Designing a minibinder against enterobactin synthase component D

Target, enterobactin synthase component D from Rhodobacterales: MMQPASSVMLGLALLRPLLGAEVAVAATDPRSAGNRALPEEADELPRATVKRRRDFAAGRVAAHRAMRGLGGPVGPVRIGSDRAPVWPEGLTGSISHCETACLAAVARSDRVRALGVDVEEDAGLETDLVATICSETERAWLSGLARAQAGRMARLIFSAKECAYKCQYGQSRTLFGFEMLEISPDLSTGRFEARFAAAVPPFAAGTRLAGRFAIGAGLIVTAMSLPA

Starting binder: MLSEEELEELQSQNEQQKELFQEMYNSYKEHPDEYSDKFFDEVFEFLIKFYEKQGDKEALEELYIVIKQINEVRENKKK

In silico complex, binder last:
């Protein structure tokens, strides 16, 4: 099990290189009891388990740290009726967590149109989920890999889809499933593309969004930004 | 032939990378028991490969400085 200081530093080390200097990044450990959401944020959390409250607080603290990295001020990140985070005016961002790390990326909305971040444990995707999450094209790509690597690359595809979905959601405001995005990873460069399988306004069918990923020391991190 | 904006972005990215490397060093000094040798081996391996593929010689030079600094602290603690 990863220790608290090293899990925060691992998350930062994997995420920082994936995003430009205009994006502030921060990490917290969701296992820490010391993370506290703002009162305005906590009031929006109904009968949540202790674990859910800790995960939520860790994510919000990471977001607040990133806001301070932009020069402040820190404001509440509320939950919208669609369950997406609502960022303070003039800011855009993304939050993600796994068991050992929470990551946040925040930027001024006049510099960055949208952000997506995802963090996963570096473990094989459950075999019974591959057909649900990965397209035929993606599964064909996976079939050319050794079995252990294929499972982990399926997890990378899942992470990239979560990352791209979150990044574009503020633009389309459309719920869609895994089939809407085709992921093409480039393992040699740490880049991926997410391609729209059909039109999701304002995105035309075939539109490609570019993202980056890092894998190390038990984590997979994906990140994406859309320019202003 | 980089534009003025592109040159400023490169300089800002180098400063962000230096901040990250300095935070790693400071975190280790303050919390050495929370770091394993495996952490450093895997994180440094990732960063070295990443910046090598980017062709970012400045980031690699800064990274090797931090690696040396951390290793010196580790050597001194064994004494």
């Amino acid at each position: 099990m990863m220790q608290p200081a090293s899990s925060v530093m691992l998350g930062l080390a994997l995420l920082r290189p994936l995003l430009g200097a205009e994006v502030a990044v921060a990490a917290t450990d969701p296992r820490s009891a010391g993370n506290r959401a703002l009162p305005e944020e906590a009031d929006e959390l109904p009968r949540a388990t202790v674990k859910r409250r800790r995960d939520f607080a860790a994510g919000r603290v990471a977001a607040h740290r990133a806001m301070r990295g932009l020069g402040g001020p820190v404001g509440p990140v509320r939950i919208g009726s669609d369950r997406a985070p609502v960022w303070p005016e003039g800011l855009t961002g993304s939050i993600s967590h796994c068991e050992t790390a929470c990551l946040a990326a925040v930027a001024r909305s006049d510099r960055v149109r949208a952000l997506g971040v995802d963090v996963e444990e570096d473990a094989g995707l459950e075999t019974d989920l591959v057909a649900t999450i990965c397209s035929e094209t993606e599964r064909a790509w996976l079939s050319g890999l050794a079995r252990a690597q294929a499972g982990r690359m399926a997890r990378l595809i899942f992470s990239a889809k979560e990352c791209a979905y979150k990044c574009q959601y503020g633009q389309s405001r459309t719920l869609f499933g895994f089939e809407m995005l085709e992921i093409s990873p480039d393992l040699s460069t740490g880049r991926f593309e997410a391609r729209f399988a059909a039109a999701v306004p304002p995105f035309a069918a075939g539109t490609r969004l570019a993202g980056r990923f890092a894998i190390g020391a038990g984590l997979i991190v994906t990140a994406m930004s859309l320019p202003a | 032939m980089l534009s003025e904006e592109e040159l400023e972005e490169l300089q800002s990215q180098n400063e962000q990378q230096k901040e990250l490397f300095q935070e790693m060093y400071n975190s280790y000094k303050e919390h050495p028991d929370e770091y394993s040798d495996k952490f450093f081996d895997e994180v440094f391996e990732f960063l070295i490969k990443f910046y090598e593929k980017q062709g970012d010689k400045e980031a690699l030079e800064e990274l090797y400085i931090v690696i040396k600094q951390i290793n010196e602290v580790r050597e001194n603690k064994k004494k």

The structures, and the binding outcomes drawn from them, were computed rather than measured.

1. E34N likely made the binder a looser one than the starting design. In the loop between the binder's first two helices, E34 had rested against target Q3 and A5, hydrogen bonded to the backbone of A5, and used its own backbone to bond with target S6. With asparagine, the binder could not be placed reliably. The shorter, neutral side chain may have been a poorer partner for the backbone at the start of that target helix. E34 stayed.

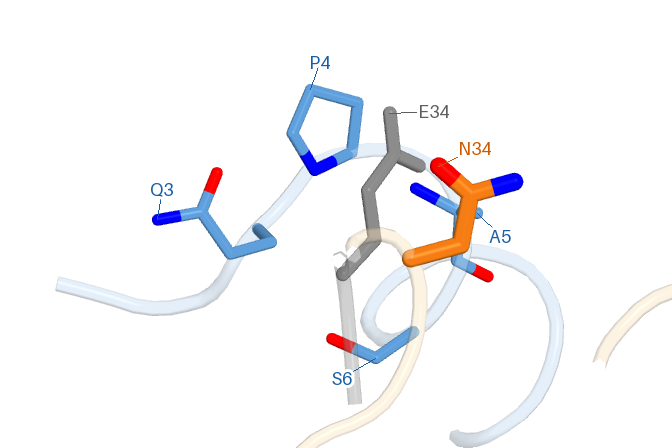
Binder replacement E34N, laid onto the earlier pose, with the old side chain in gray, the new one in orange and target Q3, P4, A5 and S6 in blue. Only one of the repeated predictions is pictured each time, with dashes for its possible hydrogen bonds; the text follows the consensus of the predictions, so the two can differ.

2. The complex with the binder bearing Y35E was likely looser than with the starting design. Y35, in the same binder loop, had lain against target A5, S6 and M9, whereas the mutant had no dependable binding position. Exchanging a broad aromatic ring for a charged group probably suited this largely nonpolar patch poorly, and the replacement was dropped.

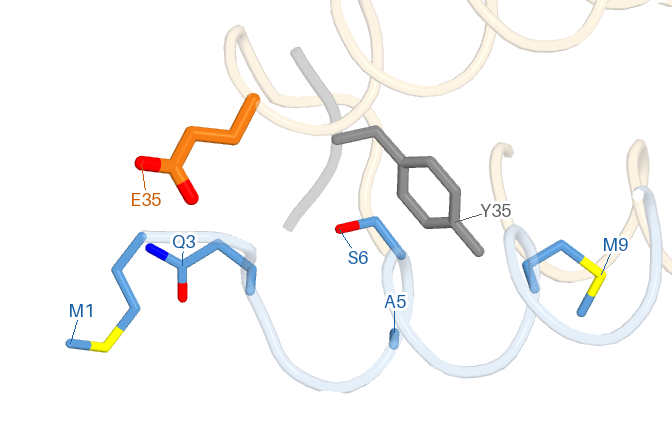
Binder replacement Y35E, laid onto the earlier pose, near target Q3, A5, S6 and M9.

3. For Q54E, the prediction was improved binding relative to the starting design. On binder helix 2, Q54 had only grazed target R191 and R212, but E54 formed salt bridges with both. Glutamate has nearly the same shape as glutamine, so the gain most plausibly came from setting a negative charge beside two positive ones. This mutant became the best design so far.

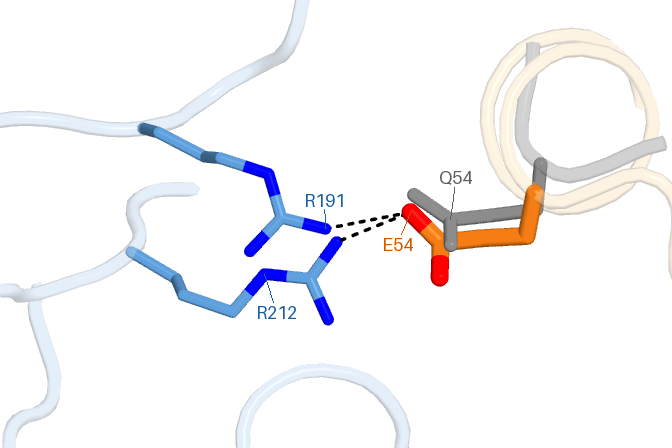
Binder replacement Q54E with target R191 and R212.

4. Computationally, the binder carrying E23D+L47P bound very unfavorably compared with the best design so far. E23 on binder helix 1 had leaned on target M9, while L47 on helix 2 had only brushed target A13 and P17. No reliable complex emerged for the mutant. Aspartate has less reach than glutamate, and proline in mid-helix breaks backbone hydrogen bonding. Either could have done harm, but their effects could not be separated, and neither was kept.

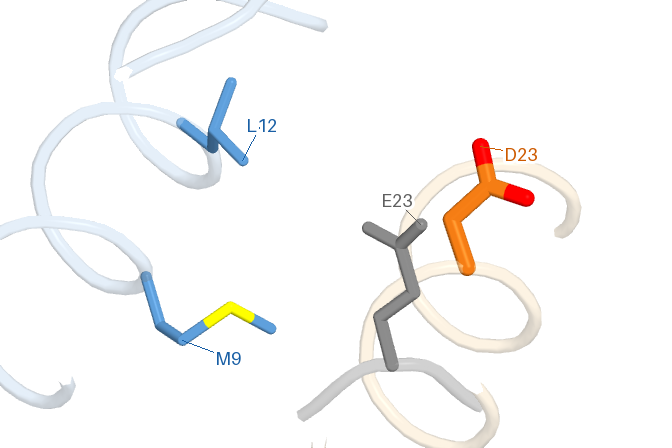
Binder replacement E23D with target M9 and L12.

5. Taken alone, the F50I mutant may well have bound the target far less tightly than the best design so far. F50 on binder helix 2 had sat against target P17 and R212, spanning a helix and a strand. With isoleucine, the binder's position became uncertain. Isoleucine is also hydrophobic, which suggested that the site needed the reach or flat face of the ring as well. The mutant was discarded.

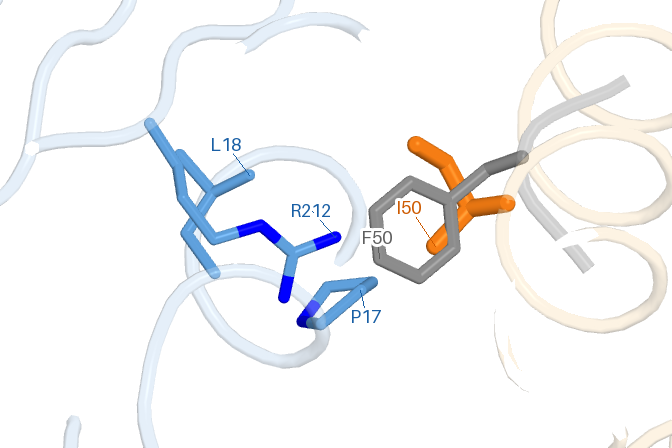
Binder replacement F50I with target P17, L18 and R212.

6. F50Q likely made the binder far looser than the best design so far. Here too, the ring's contacts with target P17 and R212 gave way to a complex that could not be modelled with confidence. Neither a branched hydrophobic side chain nor a flexible polar one had stood in for phenylalanine, strengthening the inference that aromatic packing mattered here. The binder retained F50.

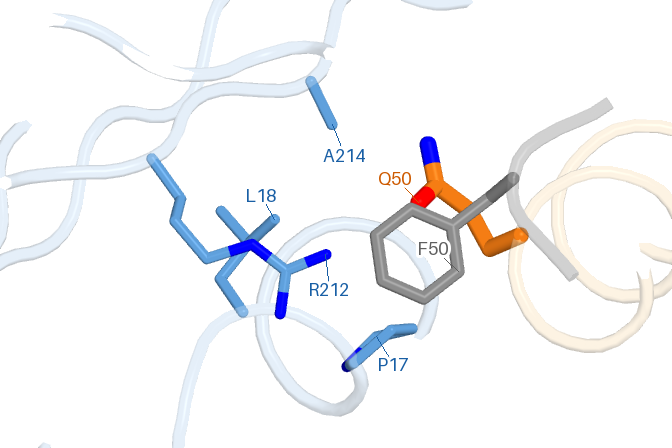
Binder replacement F50Q with target P17, L18, R212 and A214.

7. The complex with the binder bearing M24I was likely looser than with the best design so far. M24 on binder helix 1 had touched target M9, and I24 still did, so the contacts alone did not explain the loss. Isoleucine branches close to the backbone and may have fitted less comfortably than the flexible methionine. It was not carried forward.

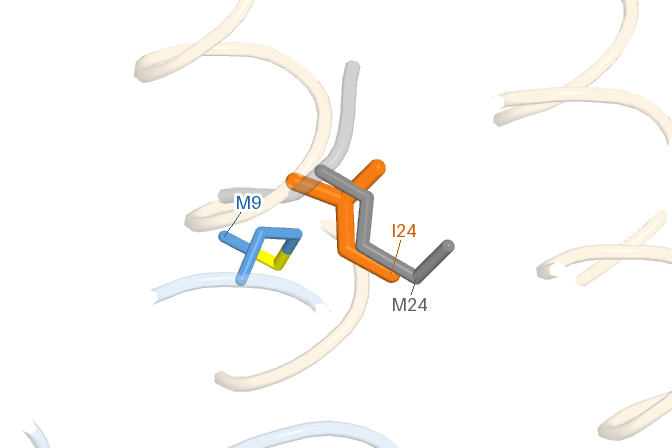
Binder replacement M24I with target M9.

8. For M24V, the prediction was weakened binding relative to the best design so far. Where binder M24 had met target M9, the still shorter valine left no trustworthy arrangement to inspect. Both replacements at this position were branched near the backbone and both lost ground, suggesting that a long, pliable side chain served better. M24 remained.

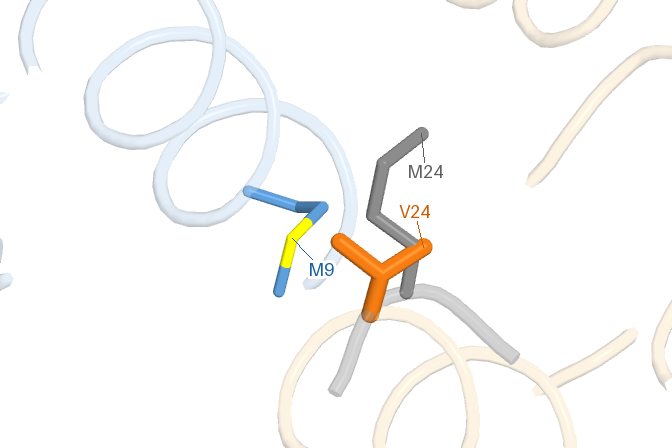
Binder replacement M24V with target M9.

9. Computationally, the binder carrying K53R bound favorably compared with the best design so far. K53 on binder helix 2 had touched target S188 and hydrogen bonded to its backbone, while R53 lay against T189 in the same target loop. The charge was unchanged, so arginine's longer reach and broad, flat tip may have suited the loop better, although the contacts did not settle the reason. K53R joined Q54E in the best design so far.

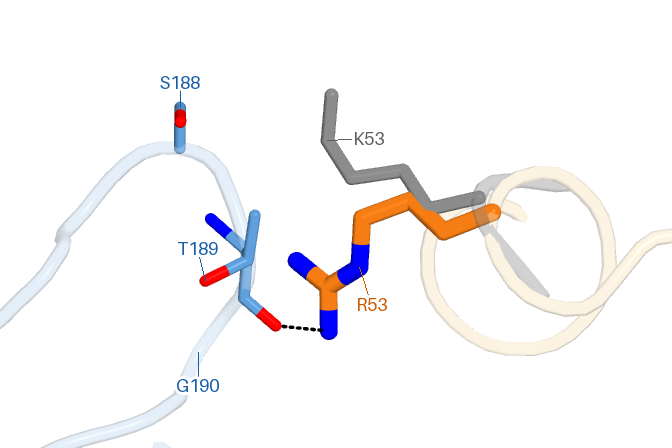
Binder replacement K53R with target S188, T189 and G190.

10. Taken alone, the V43W mutant may well have bound much less tightly than the best design so far. V43 on binder helix 2 had made only glancing contact with target L10, A13 and A217, and with tryptophan the binder found no convincing placement. The large ring system probably crowded the interface, since a light contact need not mean there is room to spare. Valine was kept.

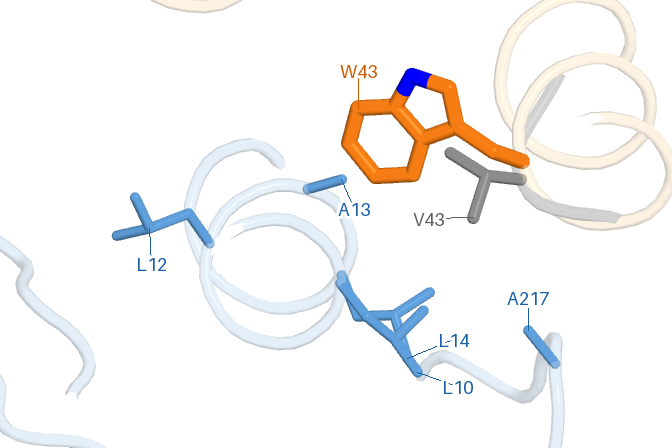
Binder replacement V43W, laid onto the earlier pose, near target L10, A13, L14 and A217.

11. F39P likely made the binder tighter than the best design so far. Near the start of binder helix 2, F39 had covered target S6, M9 and L10, whereas P39 met target A217. Other contacts shifted too: binder M24 reached target A13, and binder F40 and V43 settled against target L10, while binder H31 and E34 lost their hold on target A5. Proline is often tolerated in a helix's first turn, and removing the bulky ring may have let its neighbors sit closer to the target. F39P was carried forward with K53R and Q54E.

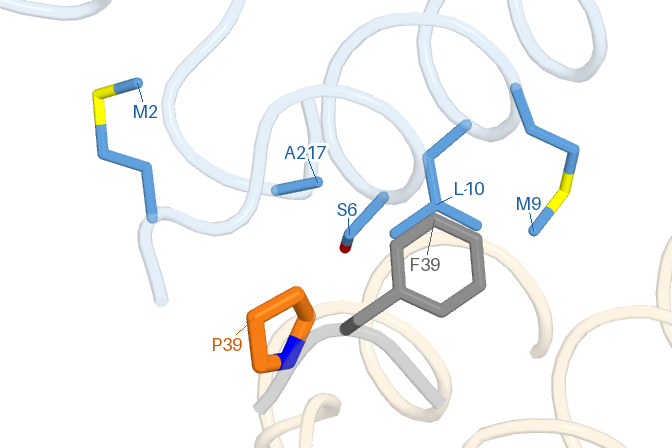
Binder replacement F39P with target S6, M9, L10 and A217.

12. The complex with the binder bearing Y35M+E42R was likely far looser than with the best design so far. Binder loop residue Y35 had touched target S6, and E42 on helix 2 had met target G216 and hydrogen bonded to the backbone of A217. The mutant was modelled in a different pose, where M35 had no stable partner. R42 lay against target E162, Y165 and F178, forming a salt bridge with E162 and a hydrogen bond to the backbone of F176. These new contacts apparently did not make up for the original arrangement. Neither replacement could be blamed alone, and both were dropped.

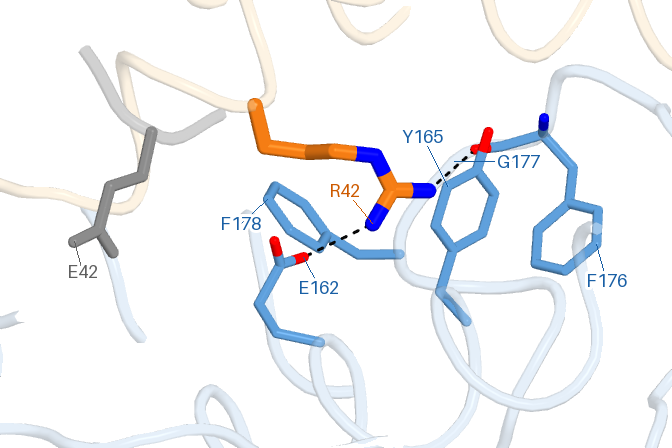
Binder replacement E42R, with the old binder laid onto the new pose, near target E162, Y165, F176 and F178.

13. For Q17M, predicted binding was essentially unchanged from the best design so far. Q17 on binder helix 1 had made no lasting contact with the target. M17 reached target R16, and binder S27 gained a contact with target M9. These additions brought no evident benefit, showing that more contact did not always mean a better design. Q17 stayed.

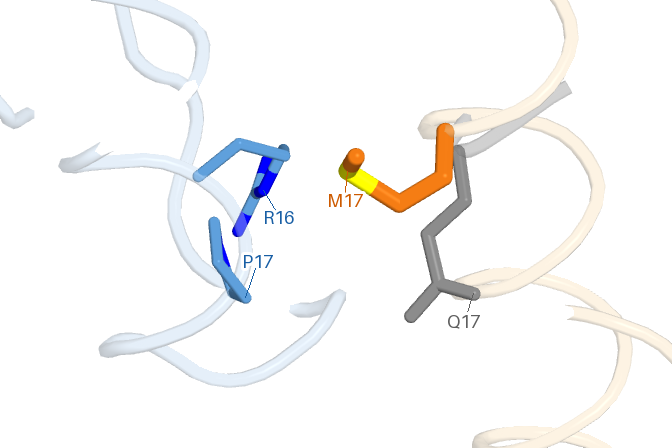
Binder replacement Q17M with target R16 and P17.

14. Computationally, the binder carrying R53P+E54M bound unfavorably compared with the best design so far. On binder helix 2, R53 had rested on target T189 and hydrogen bonded to its backbone, and E54 had paired with target R191 and R212. Neither new residue held on to the target, although binder Y35 gained a contact with target A5. The lost salt bridges, the lost loop contact and strain from proline could each have contributed. The pair was rejected.

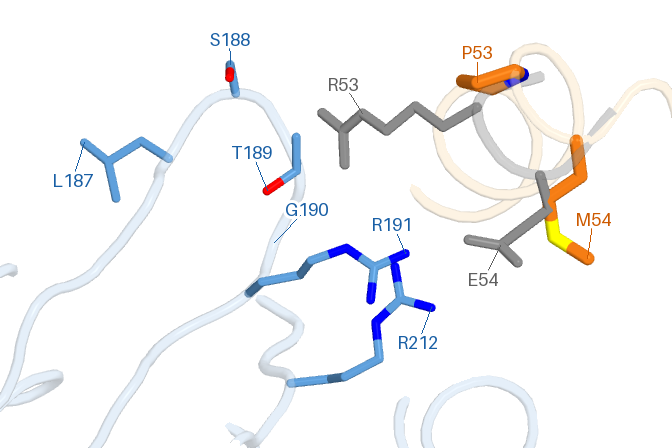
Binder replacements R53P+E54M with target S188, T189, R191 and R212.

15. Taken alone, the Y64N mutant may well have bound about as tightly as the best design so far. At this position on binder helix 3, neither tyrosine nor asparagine engaged the target, which probably explained why so different a side chain mattered so little. Binder Y35 again picked up target A5, with no clear benefit. The replacement was not adopted.

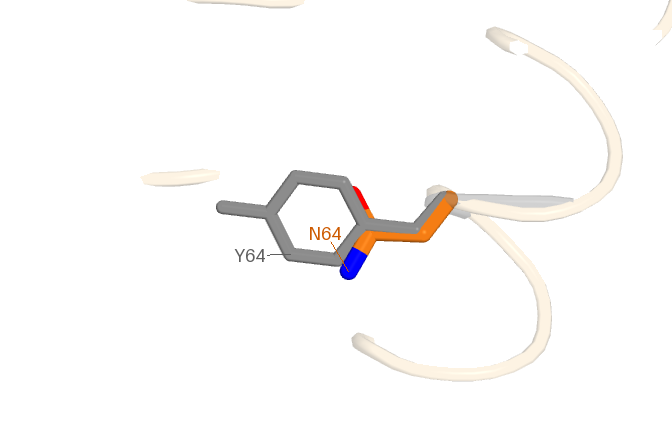
Binder replacement Y64N, with no target residue close enough to be drawn.

16. F40M+D56N likely made the binder tighter than the best design so far. F40 on binder helix 2 had pressed against target M9 and L10, whereas M40 only skimmed L10. Binder loop position 56 had no persistent target contact before or after. Elsewhere, binder S27, H31 and E34 gained contacts with target M9, A5 and Q3, respectively. A slimmer residue at 40 may have let helix 1 and the following loop settle, or removing the charge at 56 may have helped indirectly. Neither was tested alone, and both were carried forward.

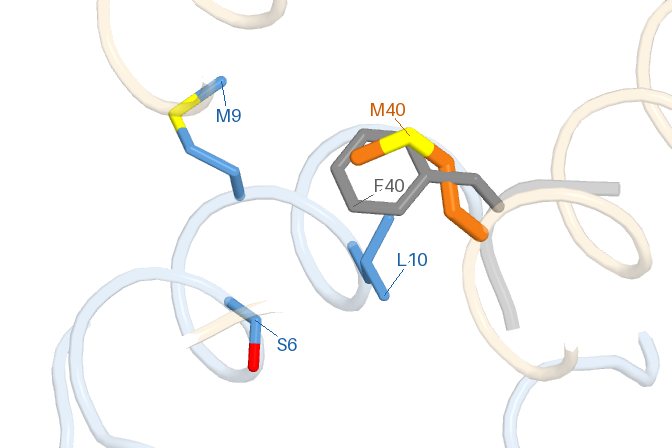
Binder replacement F40M with target S6, M9 and L10.

17. The complex with the binder bearing L7K was likely about as tight as with the best design so far. Position 7, early in binder helix 1, made no sustained contact with the target as either leucine or lysine. The added charge was presumably too far from the interface to matter, and L7 was retained.

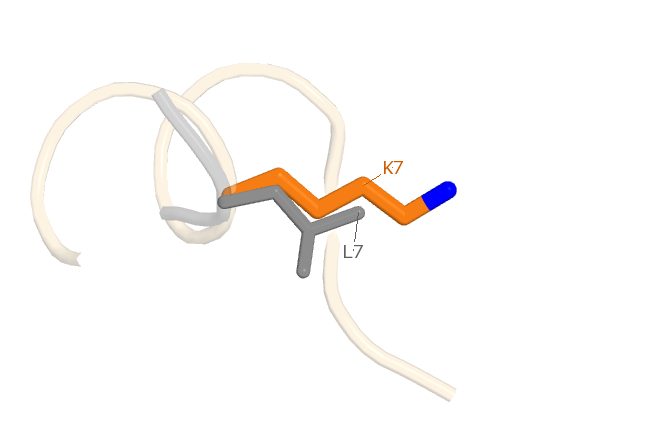
Binder replacement L7K, with no target residue close enough to be drawn.

The best design overall carried F39P+F40M+K53R+Q54E+D56N. It was predicted to bind far better than the starting design, and its interface was modelled with confidence.

Final binder: MLSEEELEELQSQNEQQKELFQEMYNSYKEHPDEYSDKPMDEVFEFLIKFYEREGNKEALEELYIVIKQINEVRENKKK

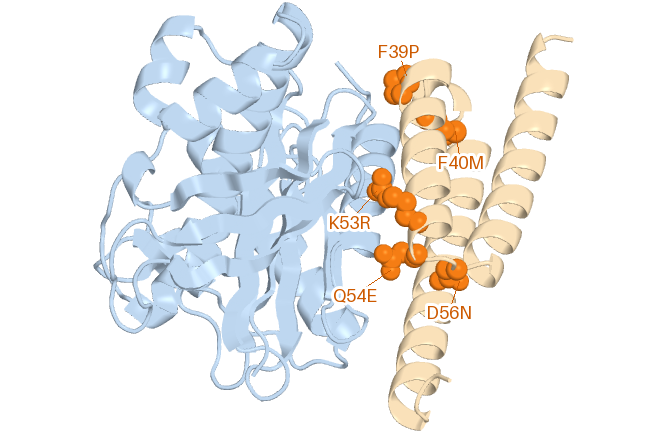
The whole final complex, with the target in pale blue, the binder in pale orange and the side chains changed by F39P+F40M+K53R+Q54E+D56N as orange spheres.

The predictions favored a binder that laid a hydrophobic face along the target helix running from P4 to L18. In the final model, binder L20 and M24 covered target M9 and A13, binder V43 met target L10 and L14, and binder F46 and F50 linked target P17 to the strand bearing A214 and R212. Among the side chains compared, the favored ones were an aromatic ring at 50, a flexible methionine at 24 and a small hydrophobic residue at 43. Proline did better than phenylalanine at 39, while M40 and N56 were supported only as a pair. Binder L20 and F46 were never varied, so their importance rested on contacts alone.

Around that face, the predictions favored well-matched polar groups: a glutamate at binder 54 for target R191 and R212, an arginine at binder 53 for the target loop at S188 and T189, and binder E34 and Y35 beside target A5 and S6. Binder Q16 and E42 added hydrogen bonds to target R16 and the backbone of A217, respectively, though neither was tested alone. The binder changes that the predictions argued against were removing the ring at 50, putting great bulk at 43, placing isoleucine or valine at 24, shortening and neutralizing E34, and making position 35 acidic. The paired replacements that put proline later in helix 2 or reversed the charge at 42 were also disfavored.